Client: Which surface does this nanobody cover on its target, a carrier domain-containing protein from Streptomycetaceae?

Target: MDELTATVDRMVTDLVGTPGVSGADAMDLPLADRGVDSMGVVMLIARLEQELGVRFPAGTMNRQTFATVRTVVEALRGLLDPAAGA

Starting nanobody: EVQLVESGGGLVQPGGSLRLSCAASGRILKILAMGWYRQAPGKGRELVAGIVSTGSYVGYADSVKGRFTISRDNAKNTLYLQMNSLRPEDTAVYYCAFDVQIPRGGRPKYTLYWGQGTLVTVSS

The two are predicted to dock like this:
Amino acid sequence: MDELTATVDRMVTDLVGTPGVSGADAMDLPLADRGVDSMGVVMLIARLEQELGVRFPAGTMNRQTFATVRTVVEALRGLLDPAAGA
Amino acid sequence: EVQLVESGGGLVQPGGSLRLSCAASGRILKILAMGWYRQAPGKGRELVAGIVSTGSYVGYADSVKGRFTISRDNAKNTLYLQMNSLRPEDTAVYYCAFDVQIPRGGRPKYTLYWGQGTLVTVSS
Repeated sequence: MDELTATVDRMVTDLVGTPGVSGADAMDLPLADRGVDSMGVVMLIARLEQELGVRFPAGTMNRQTFATVRTVVEALRGLLDPAAGA
Repeated sequence: EVQLVESGGGLVQPGGSLRLSCAASGRILKILAMGWYRQAPGKGRELVAGIVSTGSYVGYADSVKGRFTISRDNAKNTLYLQMNSLRPEDTAVYYCAFDVQIPRGGRPKYTLYWGQGTLVTVSS
């Protein structure tokens, strides 16, 4: 069980205020389809940086990085443990 | 509790400029993100611009890119919106919002606080 994935999914669920869709398909569901708008992306960035003690590089703050839970987790994994992503 | 007060609205001619301010008062908690929304008569509230409190990310609505600049002064808990090249379609009530971390046993909880709004009218 991937603790980082569970954290990101929980934060998305808390942000939009609706029950999350759990499982492998939820990781690839577009965040826009889960109800995350442009301000939702701003808040998600800020909350993730606060809770995980990281800073997203400027080059990663784009539509592709924040498209799904999976793409967010992939970006975070590189920040938290760069050696694990190699 | 946090109170947000917008100021700087008014009547301005097309092509003019205004600077909006939003000051937070009360018991100031950890502010994570801030934004400006607007609501024109008969329309829904829409995002204008948002900023992460560290400054690491700024997002603008397409309709205002290149004309509006969001900024903040974290020491004063104040958010700004510089509005240039104003158009009649920018007429709306402008609201600020702060995303604030609040203390709670266990996991952190977040709450979005809203201001009361300031009217901007762009007309000849």

Consultant: It covers a mostly helical face, with a hydrophobic patch at target Met39, Val42 and Met43 and a polar stretch at Arg47, Gln50 and Glu51. Numbering is sequential along each chain, without an antibody scheme. All structures and changes in binding are computed, and none is confirmed by measurement. Each trial mutates the best nanobody so far, called the reference.

Client: What does p.Gly50Ser do in CDR2?

Consultant: It is predicted to strengthen binding. Glycine only grazes target Met39 and Val42, whereas serine rests against Val42, perhaps filling a small gap, although contacts with target Ile45 are lost. This becomes the reference.

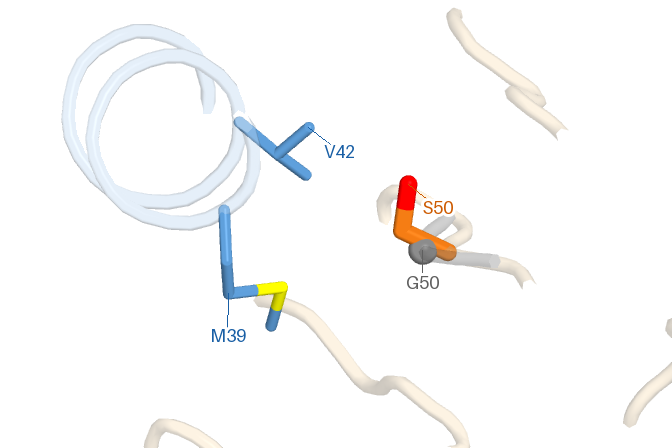
The mutation p.Gly50Ser, with the old residue in gray, the new in orange, and target Met39 and Val42 in blue. Each close-up shows one of several predicted models, with close polar atoms joined by dashes; the description keeps to bonds found in a majority of the models.

Client: And p.Gly59Thr in CDR2 with p.Gln101Leu in CDR3?

Consultant: The calculation favors the pair, and both carry forward. Leucine lies against target Gln50, which glutamine hardly reaches in the reference. Threonine adds light contact with target Ser38 and Val42, and binder Ala33 and Val52 also meet Val42. Closer packing may explain the gain, but neither mutation can be credited alone.

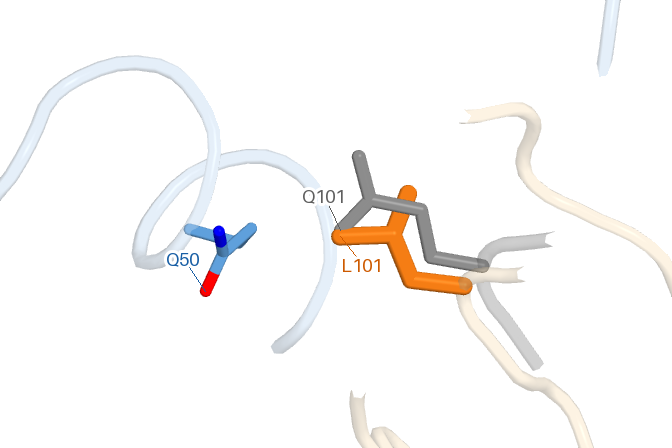
The mutation p.Gln101Leu beside target Gln50.

Client: What about p.Thr54Ser and p.Tyr57Arg in CDR2, with p.Ala97Gly in CDR3?

Consultant: That is a far poorer predicted binder. Arginine gains a salt bridge to target Glu49 and a hydrogen bond to the Phe56 backbone, but sits near positive Arg55 and gives up tyrosine's packing against Val42 and Ile45. The other mutated positions have little contact before or after. Lost hydrophobic packing may outweigh the polar gains.

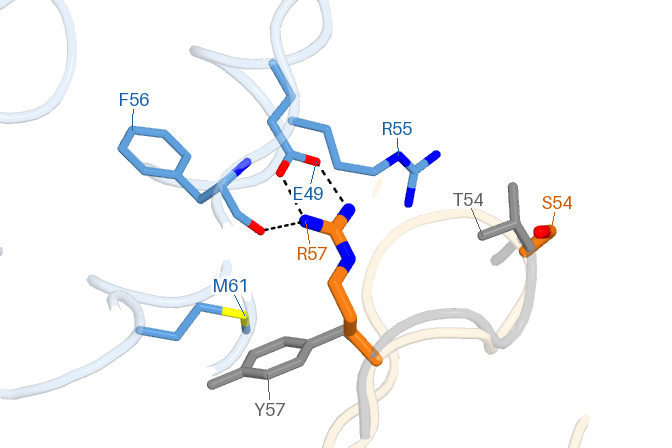
The mutations p.Tyr57Arg and p.Thr54Ser near target Glu49, Arg55, Phe56 and Met61, with the old binder laid onto the new pose.

Client: How does p.Leu32Ile fare in CDR1?

Consultant: It is predicted to weaken binding. The side chain trades target Gln50 for Ala46 and Arg47, while neighboring binder Ala33 loses target Val42. Isoleucine branches closer to the backbone, which may suit this loop less well.

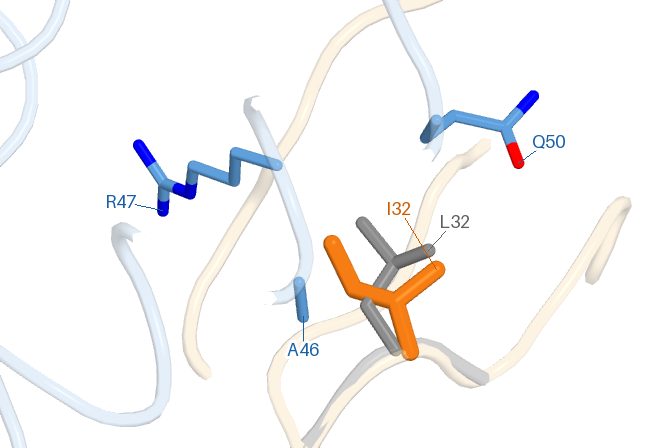
The mutation p.Leu32Ile with target Ala46, Arg47 and Gln50.

Client: Suppose p.Ser56Phe in CDR2 comes with p.Asp99Ile and p.Tyr110Lys in CDR3?

Consultant: The calculation strongly disfavors that set. Phenylalanine extends serine's contact with target Met61 to Val41, Asn62 and Phe66. However, isoleucine cannot keep aspartate's salt bridge to target Arg47, and lysine loses tyrosine's packing and its hydrogen bond to target Glu51. The nanobody shifts, plausibly because those CDR3 contacts hold it in place.

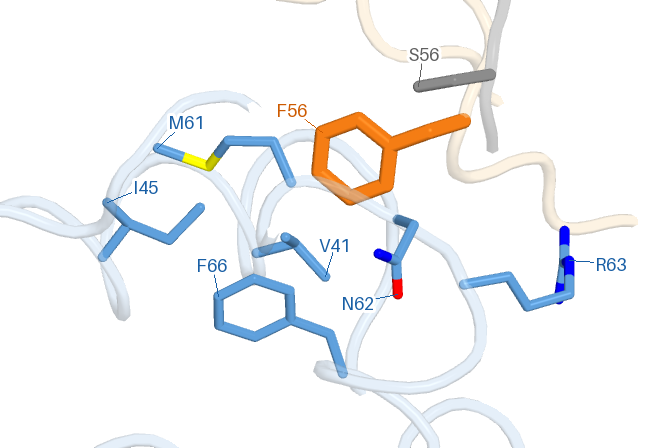
The mutation p.Ser56Phe near target Val41, Met61, Asn62 and Phe66, with the old binder laid onto the new pose.

Client: What happens with p.Gly35Tyr in CDR1?

Consultant: Predicted binding weakens. Where glycine just brushes target Met39, tyrosine presses against Met39 and Val42 and hydrogen-bonds to the Met43 backbone. Yet binder Ala33 and Ser50 lose contacts with that same patch, so the ring seems to displace existing packing.

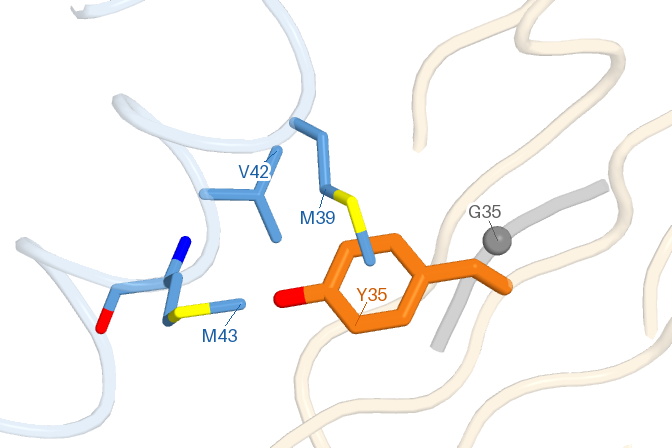
The mutation p.Gly35Tyr with target Met39, Val42 and Met43.

Client: And p.Ala97Leu in CDR3?

Consultant: Predicted binding is essentially unchanged, so the reference stays. Leucine makes fuller contact with target Met39 than alanine does, but binder Ser50 loses that methionine, and the effects may cancel.

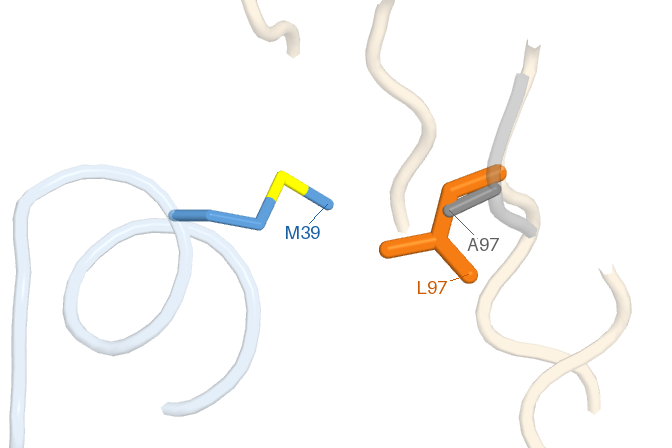
The mutation p.Ala97Leu beside target Met39.

Client: What comes of p.Gly35Glu with p.Thr59Asn?

Consultant: Together they are predicted to weaken binding greatly. Glutamate skims target Met39, Val42 and Met43 without a charged partner, which is probably costly on a hydrophobic surface. Asparagine loses threonine's light contact with target Ser38 and Val42, so either mutation could contribute.

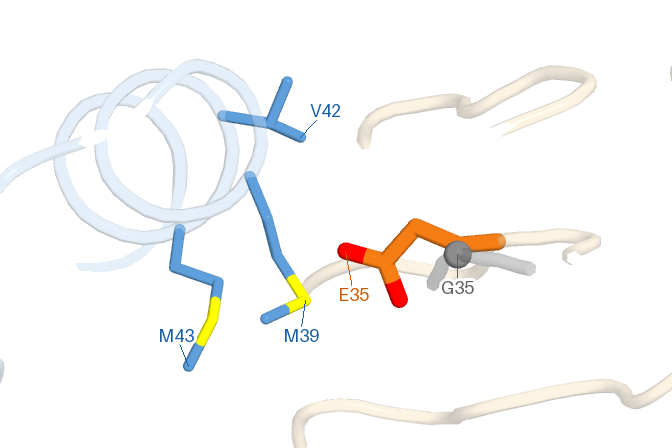
The mutation p.Gly35Glu with target Met39, Val42 and Met43.

Client: How about p.Ala33Glu, p.Ile51Val and p.Tyr110Gln, one in each CDR?

Consultant: This trial is heavily disfavored by the calculation. The variant cannot be placed reliably on the target, so there are no new contacts to explain it. In the reference, binder Ala33 sits against target Val42 and Met43, Ile51 scarcely contacts the target, and Tyr110 engages it broadly. Adding charge at the patch and removing the ring are plausible causes.

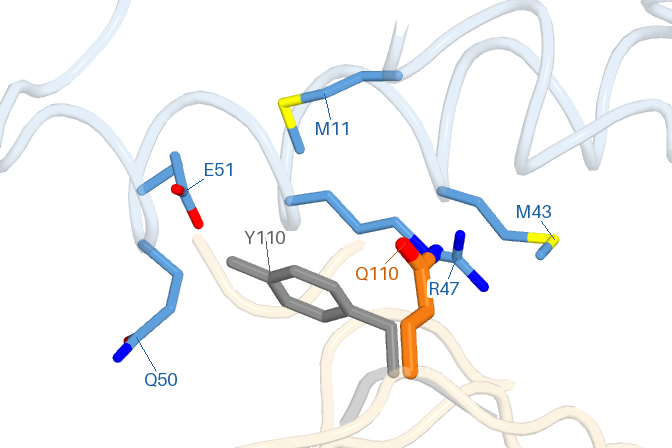
The mutation p.Tyr110Gln near target Met11, Arg47, Gln50 and Glu51, with the variant laid onto the earlier design's pose.

Client: What does p.Ala33Phe do alone?

Consultant: It gives a much poorer predicted binder. Phenylalanine keeps alanine's target partners and adds Met39, but binder Leu47, Ser50 and Val52 lose packing against target Ser38, Met39 and Val42, respectively. This position appears to have little room, even for a hydrophobic group.

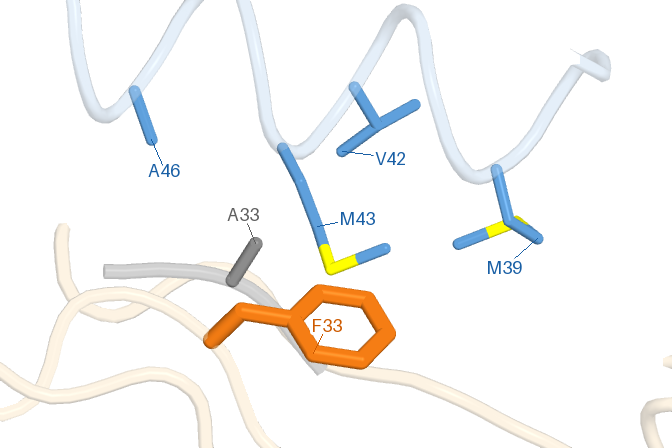
The mutation p.Ala33Phe with target Met39, Val42, Met43 and Ala46.

Client: And p.Asp99Gln with p.Leu112Gly in CDR3?

Consultant: Predicted binding falls sharply. Glutamine still reaches target Arg47, but through a hydrogen bond in place of the salt bridge, and glycine removes leucine's contact with target Met43. The trial cannot separate these losses.

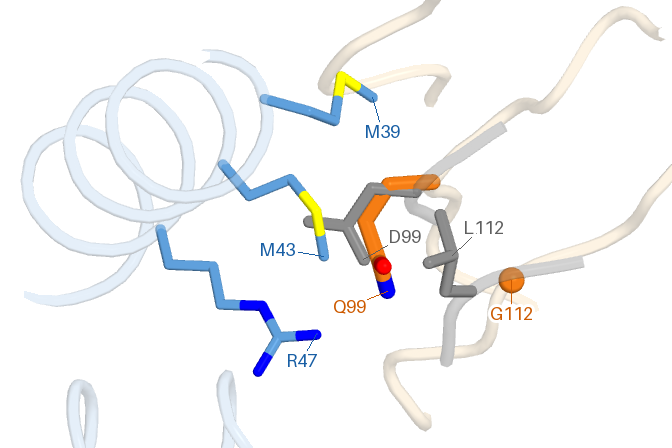
The mutations p.Asp99Gln and p.Leu112Gly with target Met39, Met43 and Arg47.

Client: What about p.Tyr110Arg with p.Leu112Ile?

Consultant: The calculation strongly disfavors them. Arginine leaves tyrosine's site around target Met11, Arg47, Gln50 and Glu51 to pair with Asp37, while isoleucine loses target Met43. The nanobody moves, and its Asp99 salt bridge breaks. The new charge pair apparently cannot make up for that rearrangement.

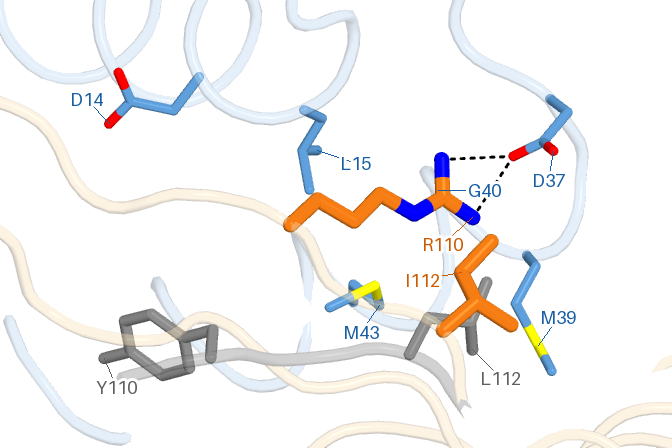
The mutations p.Tyr110Arg and p.Leu112Ile near target Asp37, Met39 and Met43, with the old binder laid onto the new pose.

Client: How does p.Asp99Trp fare by itself?

Consultant: It is a poorer predicted binder. Tryptophan retains contact with target Met43 and reaches Leu15, but forfeits the salt bridge to Arg47. This suggests that the charge pair is worth more here than extra hydrophobic surface.

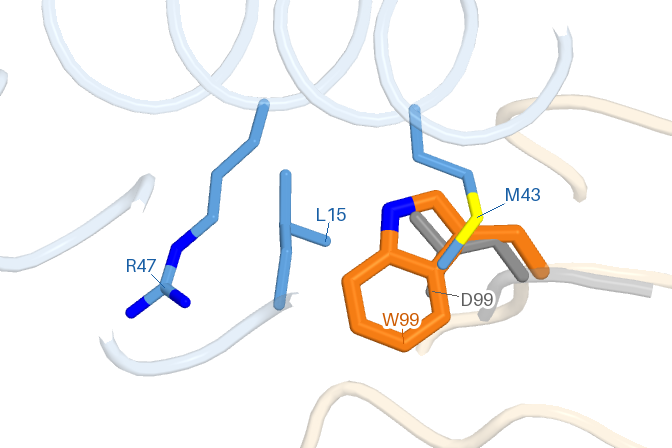
The mutation p.Asp99Trp with target Leu15, Met43 and Arg47.

Client: What happens with p.Leu32Val and p.Ala33Leu?

Consultant: They are predicted to weaken binding substantially. Both positions keep their partners, and valine adds target Ala46, but binder Leu47 and Ser50 come away from target Met39. That resembles the phenylalanine trial at binder position 33 and may reflect crowding, though valine could share the blame.

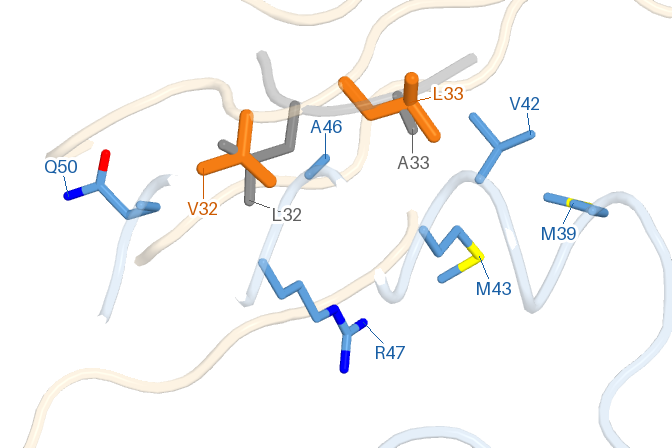
The mutations p.Ala33Leu and p.Leu32Val with target Val42, Met43, Ala46 and Gln50.

Client: And p.Ser50Gly and p.Ser56Arg in CDR2, with p.Pro108Leu in CDR3?

Consultant: This is a better predicted binder, and all three mutations enter the reference. Arginine keeps serine's contact with target Met61, forms a salt bridge to Glu49, hydrogen-bonds to the Phe56 backbone and lies against Arg55 despite their like charges. Arginine at binder position 57 makes the same contacts, but here Tyr57 is retained. The restored glycine gives up packing, and position 108 has no stable contact either way, so Arg56 is the likeliest contributor, though it is not tested alone.

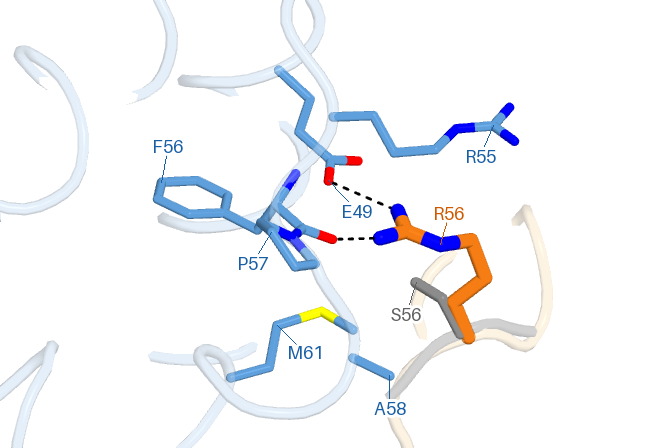
The mutation p.Ser56Arg with target Glu49, Arg55, Phe56 and Met61.

Client: What do p.Tyr57Ile and p.Leu112Met do?

Consultant: The pair is disfavored by the calculation. Isoleucine keeps target Ile45 and Met61 but loses Val41 and Val42, while methionine meets target Met43 as leucine does. Losing the ring's reach seems the more probable cause.

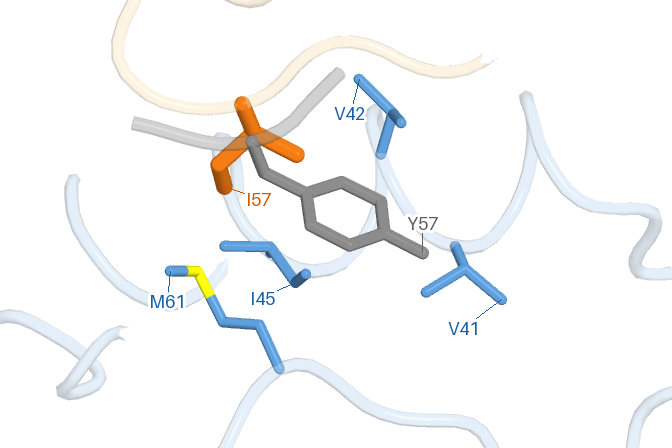
The mutation p.Tyr57Ile with target Val41, Val42, Ile45 and Met61.

Client: And p.Asp99Arg?

Consultant: Predicted binding is far weaker. Contact with target Met43 remains, but the salt bridge to Arg47 disappears, and binder Leu101, Tyr110 and Leu112 each lose some packing. Reversing the charge probably unsettles CDR3.

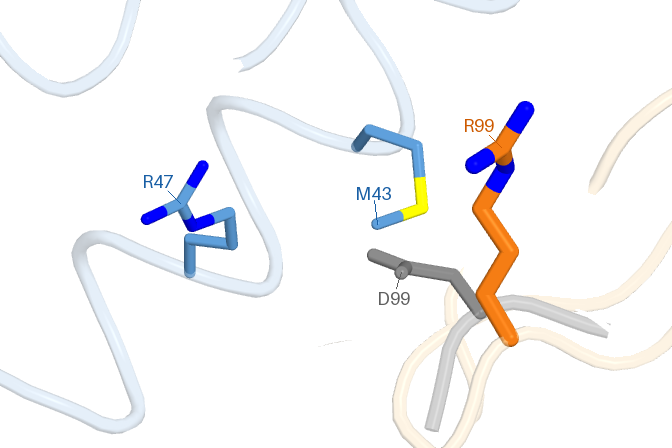
The mutation p.Asp99Arg with target Met43 and Arg47.

Client: Which design comes out best overall?

Consultant: The reference carrying p.Ser56Arg, p.Gly59Thr, p.Gln101Leu and p.Pro108Leu, with position 50 back to glycine. It is a far better predicted binder than the start, and its interface is modelled with confidence.

Final nanobody: EVQLVESGGGLVQPGGSLRLSCAASGRILKILAMGWYRQAPGKGRELVAGIVSTGRYVTYADSVKGRFTISRDNAKNTLYLQMNSLRPEDTAVYYCAFDVLIPRGGRLKYTLYWGQGTLVTVSS

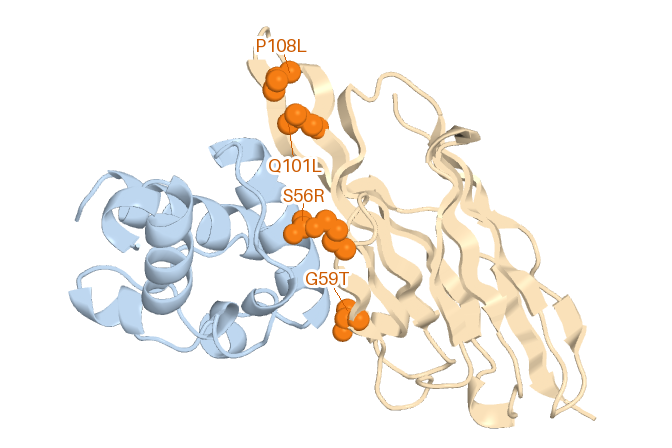
The whole final complex, with the target in pale blue, the binder in pale orange and side chains that differ from the start as orange spheres.

Client: What does this target want from a binder?

Consultant: The predictions favor a close fit over the hydrophobic patch, with small binder residues at 33 and 35, Tyr37 and Leu47 against target Met39, and Leu112 against target Met43. In CDR2, they favor aromatic Tyr57 alongside Arg56, which reaches target Glu49, and Thr59 against target Ser38 and Val42. At the polar stretch, they favor acidic Asp99 opposite target Arg47, Tyr110 bonding to target Glu51, and leucines at 32 and 101 against target Gln50. Single mutations support the choices at 32, 33, 35 and 99, while the rest depend on combined trials or modelled contacts.

They argue against bulk or negative charge at binder positions 33 and 35, removing the acid at 99, and giving up either tyrosine at 57 or 110 for a new salt bridge.